Changing a helical minibinder against a Clp R domain protein

The target is a Clp R domain-containing protein from Nocardiopsaceae: MFELFTERARYVMGVAIEESKLLRHKRVAPEHLLLGLLYEGEGIAARVLGSLQIDHDMVLNEVVRTVGEGRWSFRRKPPLSPDARATLENALEASTQRQHSYIGTEHLLLGLLRDDRNSAARTLRSLGVLPEAVTQQVHRALDDHENHTGEKAHGQAN

The starting binder is an 80-residue helical design: MKEELKQFVKENGLDEDDIREMIEDIAEDLQTEEFKEFAGEEDLEEIELFMDPEVRPFMTDEQYQILKENQEKLIKRLKQ

In silico complex, binder last:
Amino acid sequence: MFELFTERARYVMGVAIEESKLLRHKRVAPEHLLLGLLYEGEGIAARVLGSLQIDHDMVLNEVVRTVGEGRWSFRRKPPLSPDARATLENALEASTQRQHSYIGTEHLLLGLLRDDRNSAARTLRSLGVLPEAVTQQVHRALDDHENHTGEKAHGQAN
Amino acid sequence: MKEELKQFVKENGLDEDDIREMIEDIAEDLQTEEFKEFAGEEDLEEIELFMDPEVRPFMTDEQYQILKENQEKLIKRLKQ
Repeated sequence: MFELFTERARYVMGVAIEESKLLRHKRVAPEHLLLGLLYEGEGIAARVLGSLQIDHDMVLNEVVRTVGEGRWSFRRKPPLSPDARATLENALEASTQRQHSYIGTEHLLLGLLRDDRNSAARTLRSLGVLPEAVTQQVHRALDDHENHTGEKAHGQAN
Repeated sequence: MKEELKQFVKENGLDEDDIREMIEDIAEDLQTEEFKEFAGEEDLEEIELFMDPEVRPFMTDEQYQILKENQEKLIKRLKQ
């Protein structure tokens, strides 16, 4: 699965690990993936979230308010939570459904919001953004990109 | 104490009550459904930090048994 990740998507995964460690959480969860997408800042996912006026500080503050910080953690590389693993599986499915050969930040965001009960979806709702609105904007951005380039899933632009 | 735990305690200015709270926290975590279903190598490493003989005086007998049982279970599971 990770061999399909774009360089930007791999960076997002690394940031999600660091976000979990900074909060002293024991696992990488959907909210850390969302933080990673926003911290990365340049991919399609970040641009869609930015167009809906969501930024990293807003999400971080909401995560701290609702989840809290841990008191301590000795984990050098916290493992993925079950919901975060499901997010990655859903991202692969989203890529396959768009007939792409890569997993970019846009697929991570689609995968993240496929299950609207996870912590990232709840965070977006509490900030006044409907997960389905984000999903629609991702698909619109992908449709616009594919129409302008005629490109078949090269992965470098996202 | 293992060097890693000693360094963490020093860097964060933790006292004996903080160590007891850390032990209580890990013992509670080990009893959750998430741990029972998804625990792996990182969880074992964390347990092993607290199984140091110098940490034992800060544990109740119950807490010690919880950590010891889960250490043994994880070692078996991860070596398969």

The site is mostly loop. The target's W72 and F74 offer aromatic rings, R24, K26, R27, R71, R75, R76 and K77 supply positive charge, and P79 and P82 lie alongside. The binder meets the rings largely with hydrophobic side chains and the charges with acidic ones. All structures and binding effects here come from computation, not measurement. Each mutant is built from, and compared with, the best design so far, called the template.

What does F38R do in the binder's third helix, where phenylalanine rests against the target's P82? Predicted affinity falls sharply, and no reliable binding pose emerges. The new positive charge would sit near the target's R27 and R85, so repulsion is a plausible cause.

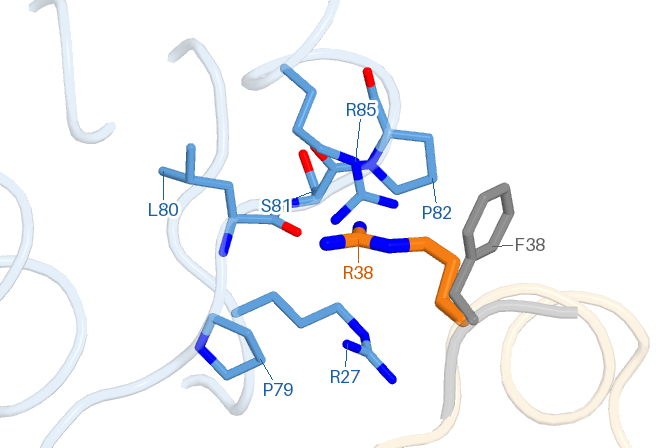
F38R laid onto the template's pose near the target's R27, P82 and R85, with the old side chain gray, the new one orange and target residues blue. The close-ups each come from a single predicted structure, whose polar contacts are dashed; only those that persist from model to model count as bonds in the text.

How do E28K and L49V fare together? E28, in the second helix, has no lasting contact with the target, while L49, in the fourth, touches its F74. Predicted affinity rises, and this mutant becomes the template. Valine still reaches F74, and the binder's E46 settles against the target's K26, though E21 loses its salt bridge to the target's R71. Either change could be responsible.

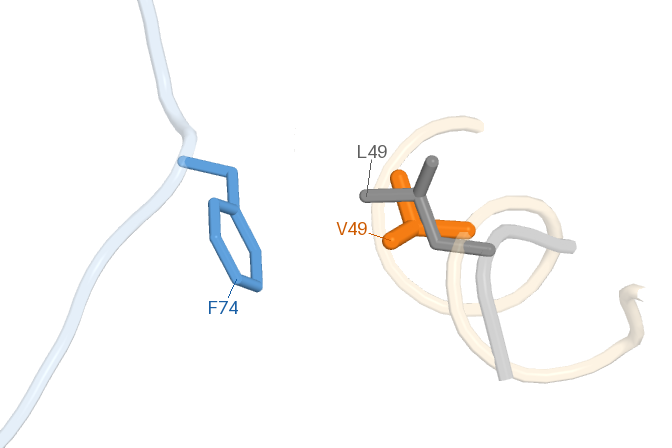
L49V beside the target's F74.

What if V49L puts leucine back against the target's F74, leaving K28 in place? Predicted affinity is lower. Leucine touches the ring too, but the binder's E46 no longer lies against the target's K26. This isolates a benefit of valine, whose shorter side chain may let the fourth helix sit more snugly.

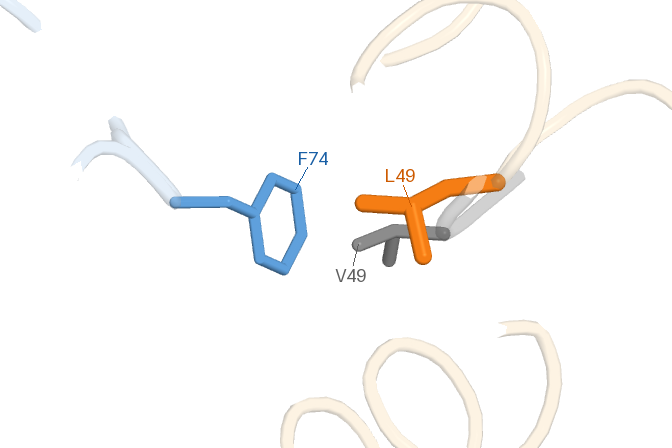
V49L beside the target's F74.

How does the binder take E21L with D43Y? E21 only grazes the target's R71, while D43, in the fourth helix, forms salt bridges with its R27 and R75. The mutant underperforms in silico. Leucine also just grazes R71, and tyrosine leans on R75 without either bridge. New polar contacts appear elsewhere, but removing two acids from so basic a site probably costs more.

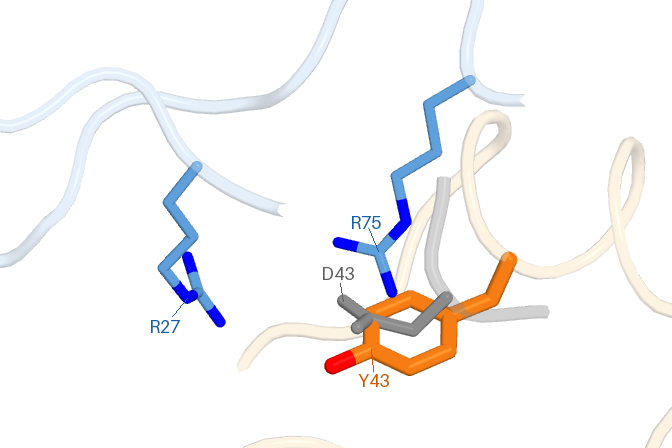
D43Y with the target's R27 and R75.

What about E45G, at a fourth-helix position with no regular target contact? Predicted affinity is essentially unchanged, and the template stays. Glycine makes no contact either, and the binder's E46 gains one with the target's R75. This acid seems dispensable, presumably because it has no fixed partner.

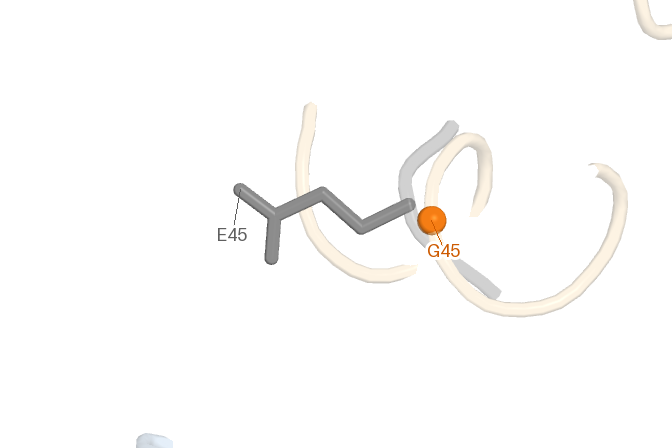
E45G, with no target residue close enough to draw.

What happens with F8L and E34D? F8, in the first helix, lies against the target's R24, W72 and F74, and E34, in the third, pairs with its R27. The combination is computed to be unfavorable. Leucine keeps both rings but loses R24, while aspartate touches the target's P82 and no longer bridges to R27. Either side chain may be too short for its role.

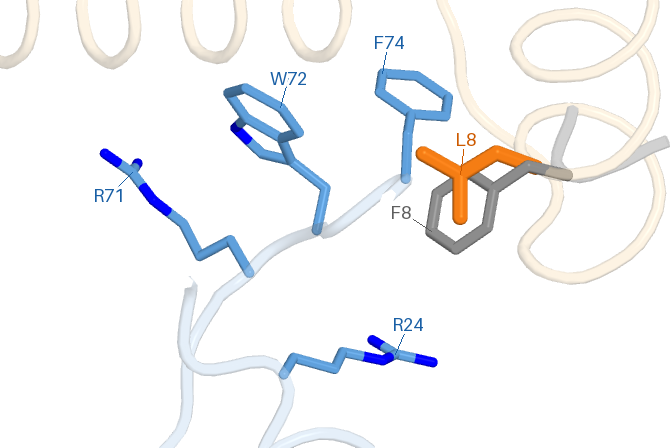
F8L among the target's R24, R71, W72 and F74.

And E34I with E46Q? E34 bridges to the target's R27, while E46 bridges to its K26 and R75 and also touches W72. Predicted affinity is far lower, with no dependable pose from which to read contacts. Losing both negative charges probably weakens the attraction to the basic loops, though the two effects cannot be separated.

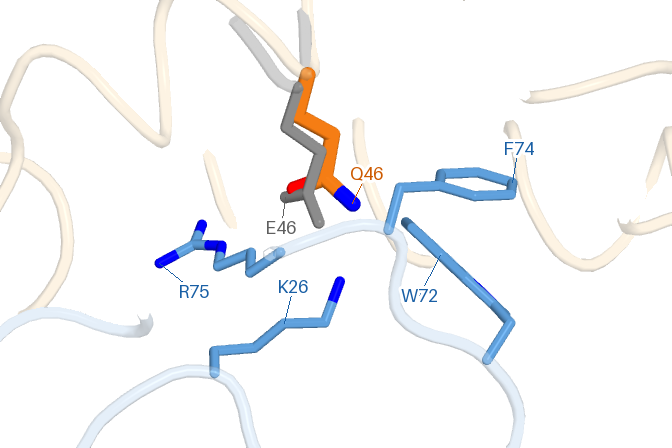
E46Q laid onto the template's pose near the target's K26, W72, F74 and R75.

Does E3S matter, in the loop at the binder's N-terminus, where glutamate has no stable target contact? It outperforms the template in silico and is carried forward. Serine stays clear of the target too, yet the binder's N12 now hydrogen-bonds to the target's R24, E21 regains its bridge to R71, and E46 hydrogen-bonds to the backbone of F74. The effect looks indirect, perhaps through the way the first helix begins.

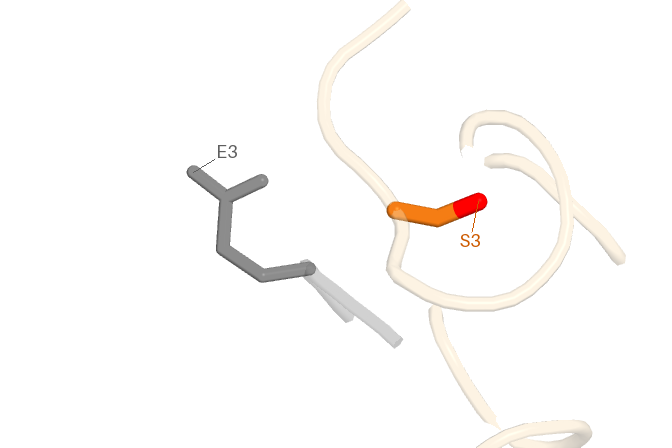
E3S, with the old binder laid onto the new pose and no target residue close enough to draw.

What comes of F8Y with E21N? F8 contacts the target's R24, W72 and F74, and E21 pairs with its R71. Predicted affinity holds about level, so neither change is kept. Tyrosine stays on both rings but loses R24, and a hydrogen bond involving backbone replaces the bridge to R71. Position 8 appears to tolerate another aromatic, at least in this pairing.

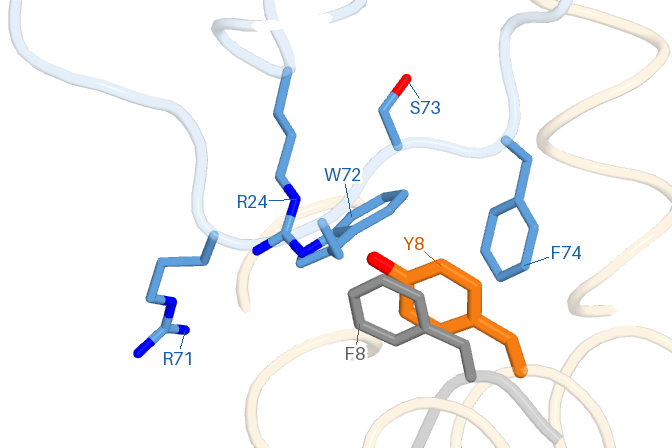
F8Y among the target's R24, R71, W72, S73 and F74.

What does F8E do to those same contacts with the target's R24, W72 and F74? Predicted affinity falls steeply. Glutamate retains only F74, the binder's E4 and M22 lose touch with that ring, and N12 loses its bond to the target's R24. Even with arginines nearby, this position seems to need a broad hydrophobic surface more than a negative charge.

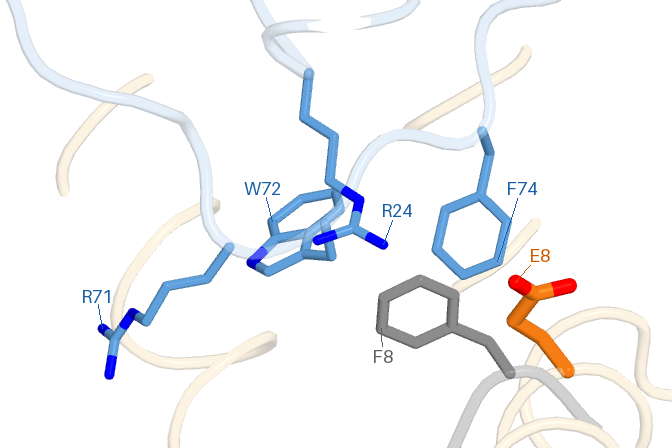
F8E among the target's R24, R71, W72 and F74.

How about L5Y with E21S? L5, in the first helix, rests on the target's F74, and E21 bridges to its R71. The pair is computed to be strongly unfavorable. Tyrosine hardly meets F74, the binder's E4 also loses that ring, and serine offers R71 just a hydrogen bond. Since E21N was tolerated in another pairing, crowding by tyrosine is a reasonable but unproven explanation.

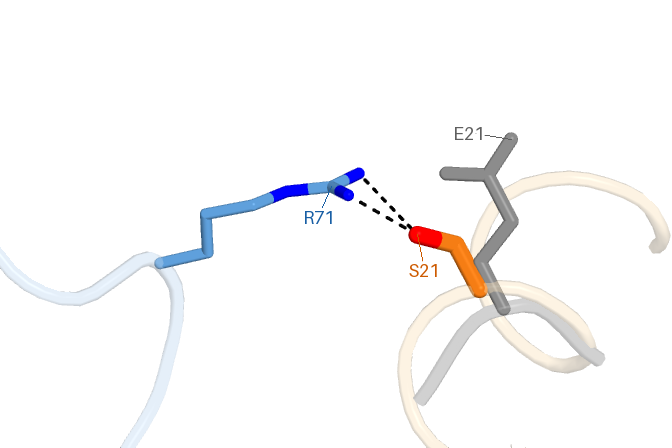
E21S beside the target's R71.

What follows from E21A and D43E, where E21 pairs with the target's R71 and D43 with its R27 and R75? Predicted affinity is much lower. Alanine lets go of R71, while the longer glutamate keeps both bridges and also lies along R75. The lost contact or a strained fit at position 43 could contribute, but the contacts do not explain so large a drop.

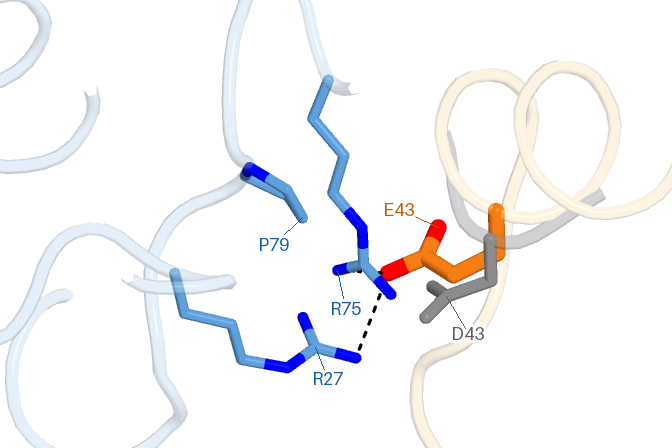
D43E with the target's R27, R75 and P79.

What is the effect of E4D with I26L? The binder's E4 touches the target's F74, and its I26, in the second helix, touches W72. This mutant underperforms in silico by a wide margin. Leucine keeps W72, but aspartate scarcely reaches F74, and the binder's F8, N12 and M22 each lose a contact. The fit around the rings appears sensitive to side-chain length or branching.

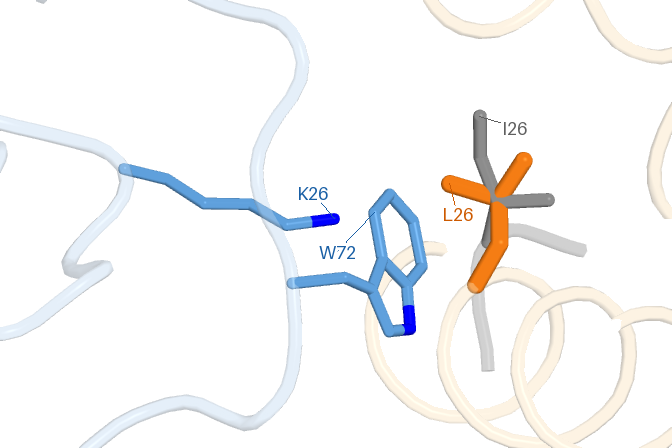
The binder's I26L beside the target's K26 and W72.

What does E34Q alone do, where glutamate pairs with the target's R27? Predicted affinity falls. Glutamine only brushes the target's R27 and P82. It is nearly the same size as glutamate, which suggests that the charge matters here, while the earlier aspartate's failure to bridge hints that reach does too.

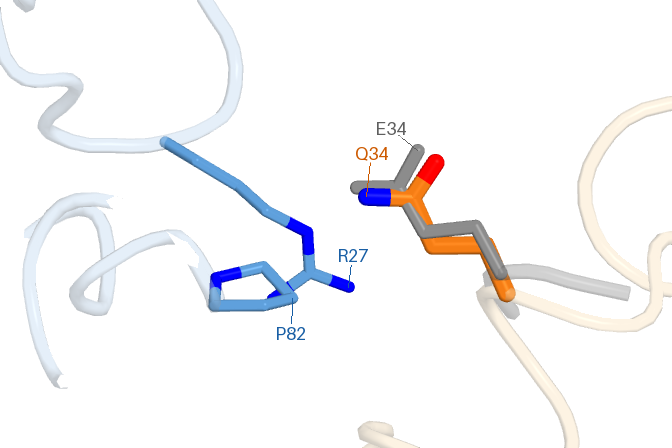
E34Q near the target's R27 and P82.

What if F38D replaces the ring resting on the target's P82? Predicted affinity stays about the same, and the template keeps F38. Aspartate still touches P82 and adds salt bridges to the target's R27 and R85, while the binder's E46 loses its hold on F74. These shifts may offset each other. Together with F38R, this suggests that the position can spare its ring but resists positive charge.

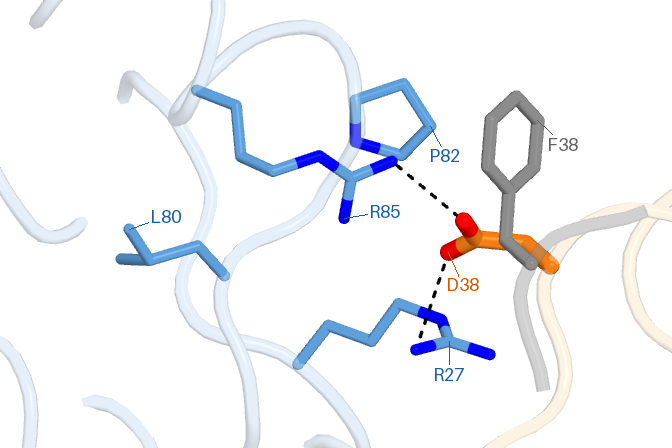
F38D among the target's R27, L80, P82 and R85.

How do F8L and V49A combine? F8 meets the target's R24, W72 and F74, and V49 meets F74. The result is computed to be very unfavorable. Both new residues touch F74, but position 8 loses R24 and W72, and the binder's I26 and E46 also part from W72. The smaller side chains probably leave that ring poorly enclosed.

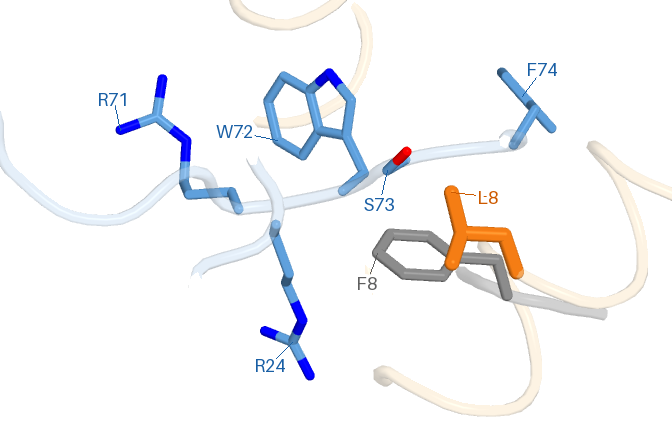
F8L among the target's R24, R71, W72, S73 and F74.

And F8L by itself, at the position touching the target's R24, W72 and F74? Predicted affinity is far lower. Leucine again holds only F74, and the binder's N12, M22 and E46 each lose a contact. This change alone is enough for a large loss, so hydrophobicity seems insufficient without the breadth of an aromatic ring.

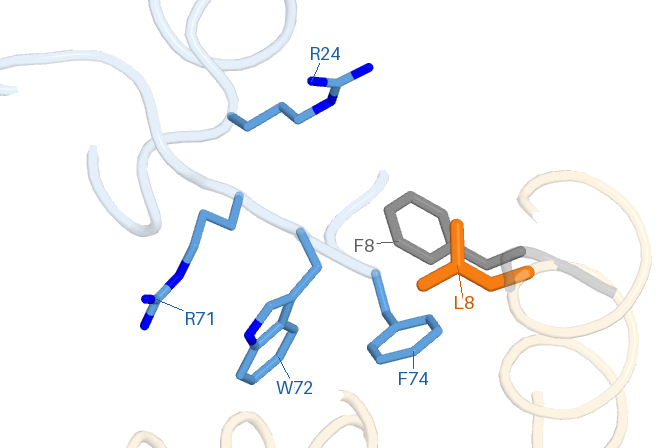
F8L on its own, among the target's R24, R71, W72 and F74.

What do E42I and E46Q do to the fourth helix? E42 touches the target's P79, while E46 bridges to its K26 and R75, contacts both rings and hydrogen-bonds to the F74 backbone. Predicted affinity falls a long way, and the binder adopts another pose. Isoleucine now lies against R75, and glutamine has only a hydrogen bond to that arginine. Both mutants carrying E46Q fare poorly, suggesting that this acid anchors the pose, though each also removes another acid.

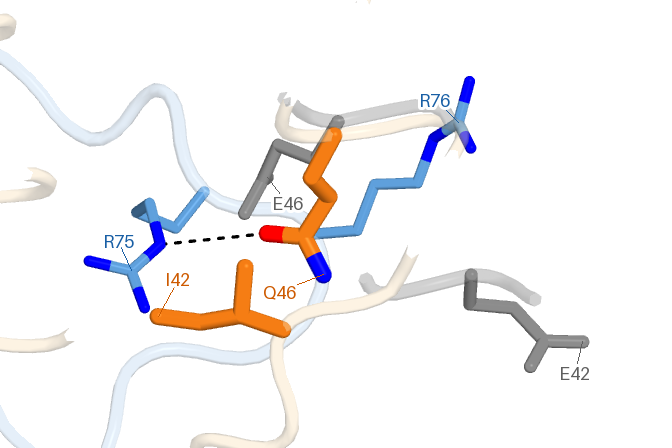
E46Q and E42I near the target's R75 and R76, with the old binder laid onto the new pose.

What about L5V with Q7E in the first helix? L5 rests on the target's F74, and Q7 has no persistent target contact. Predicted affinity is higher, and both changes enter the template. Valine keeps F74, and glutamate finds no regular partner. A more compact fit or added attraction to the basic site could be at work, but the contacts do not say which.

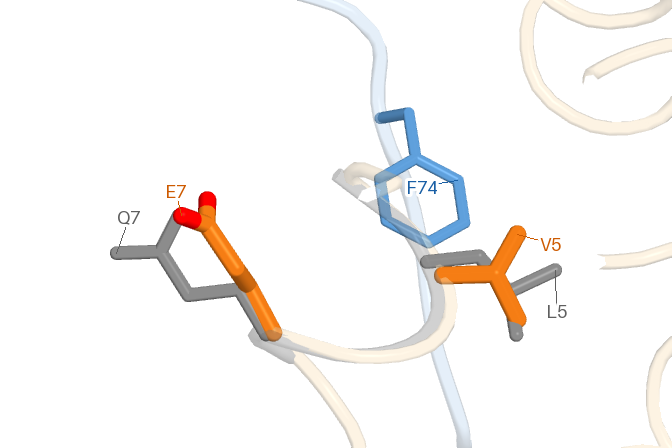
L5V and Q7E, with the target's F74.

That mutant is the best design overall, carrying E3S, L5V, Q7E, E28K and L49V. Its modelled interface is confident, and its predicted affinity is far higher than the starting binder's.

The final sequence is: MKSEVKEFVKENGLDEDDIREMIEDIAKDLQTEEFKEFAGEEDLEEIEVFMDPEVRPFMTDEQYQILKENQEKLIKRLKQ

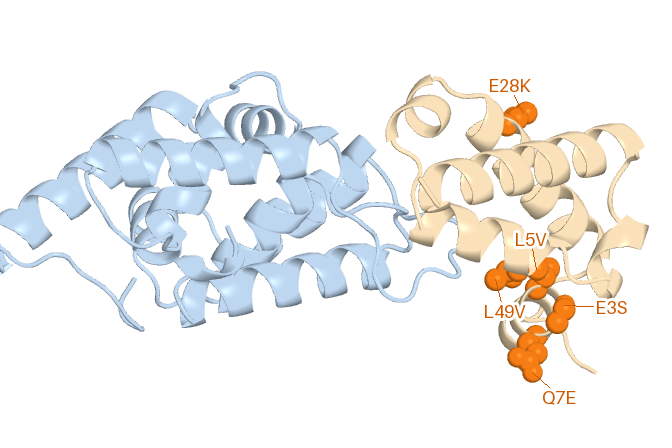
The final complex, with the target pale blue, the binder pale orange and the changed side chains as orange spheres.

For this target, the predictions favor a close hydrophobic fit around its W72 and F74. The binder needs an aromatic at position 8, where phenylalanine also reaches the target's R24, and leucine and glutamate are both costly. Its E4, M22, D25, I26 and F50 complete the enclosure. Valine is preferred to leucine at 49 and also suits position 5, although that change is never tested alone.

Around this core, the predictions favor acids with the reach to meet specific target residues: E34 for R27, D43 for R27 and R75, E46 for K26 and R75, and more tentatively E21 for R71. Only E34 has support from a single change. Position 38 accepts phenylalanine or aspartate, and serine is favored at 3 despite making no contact. The things to avoid are positive charge at 38, loss of the ring at 8, neutralizing the bridging acids and, probably, extra bulk at 5.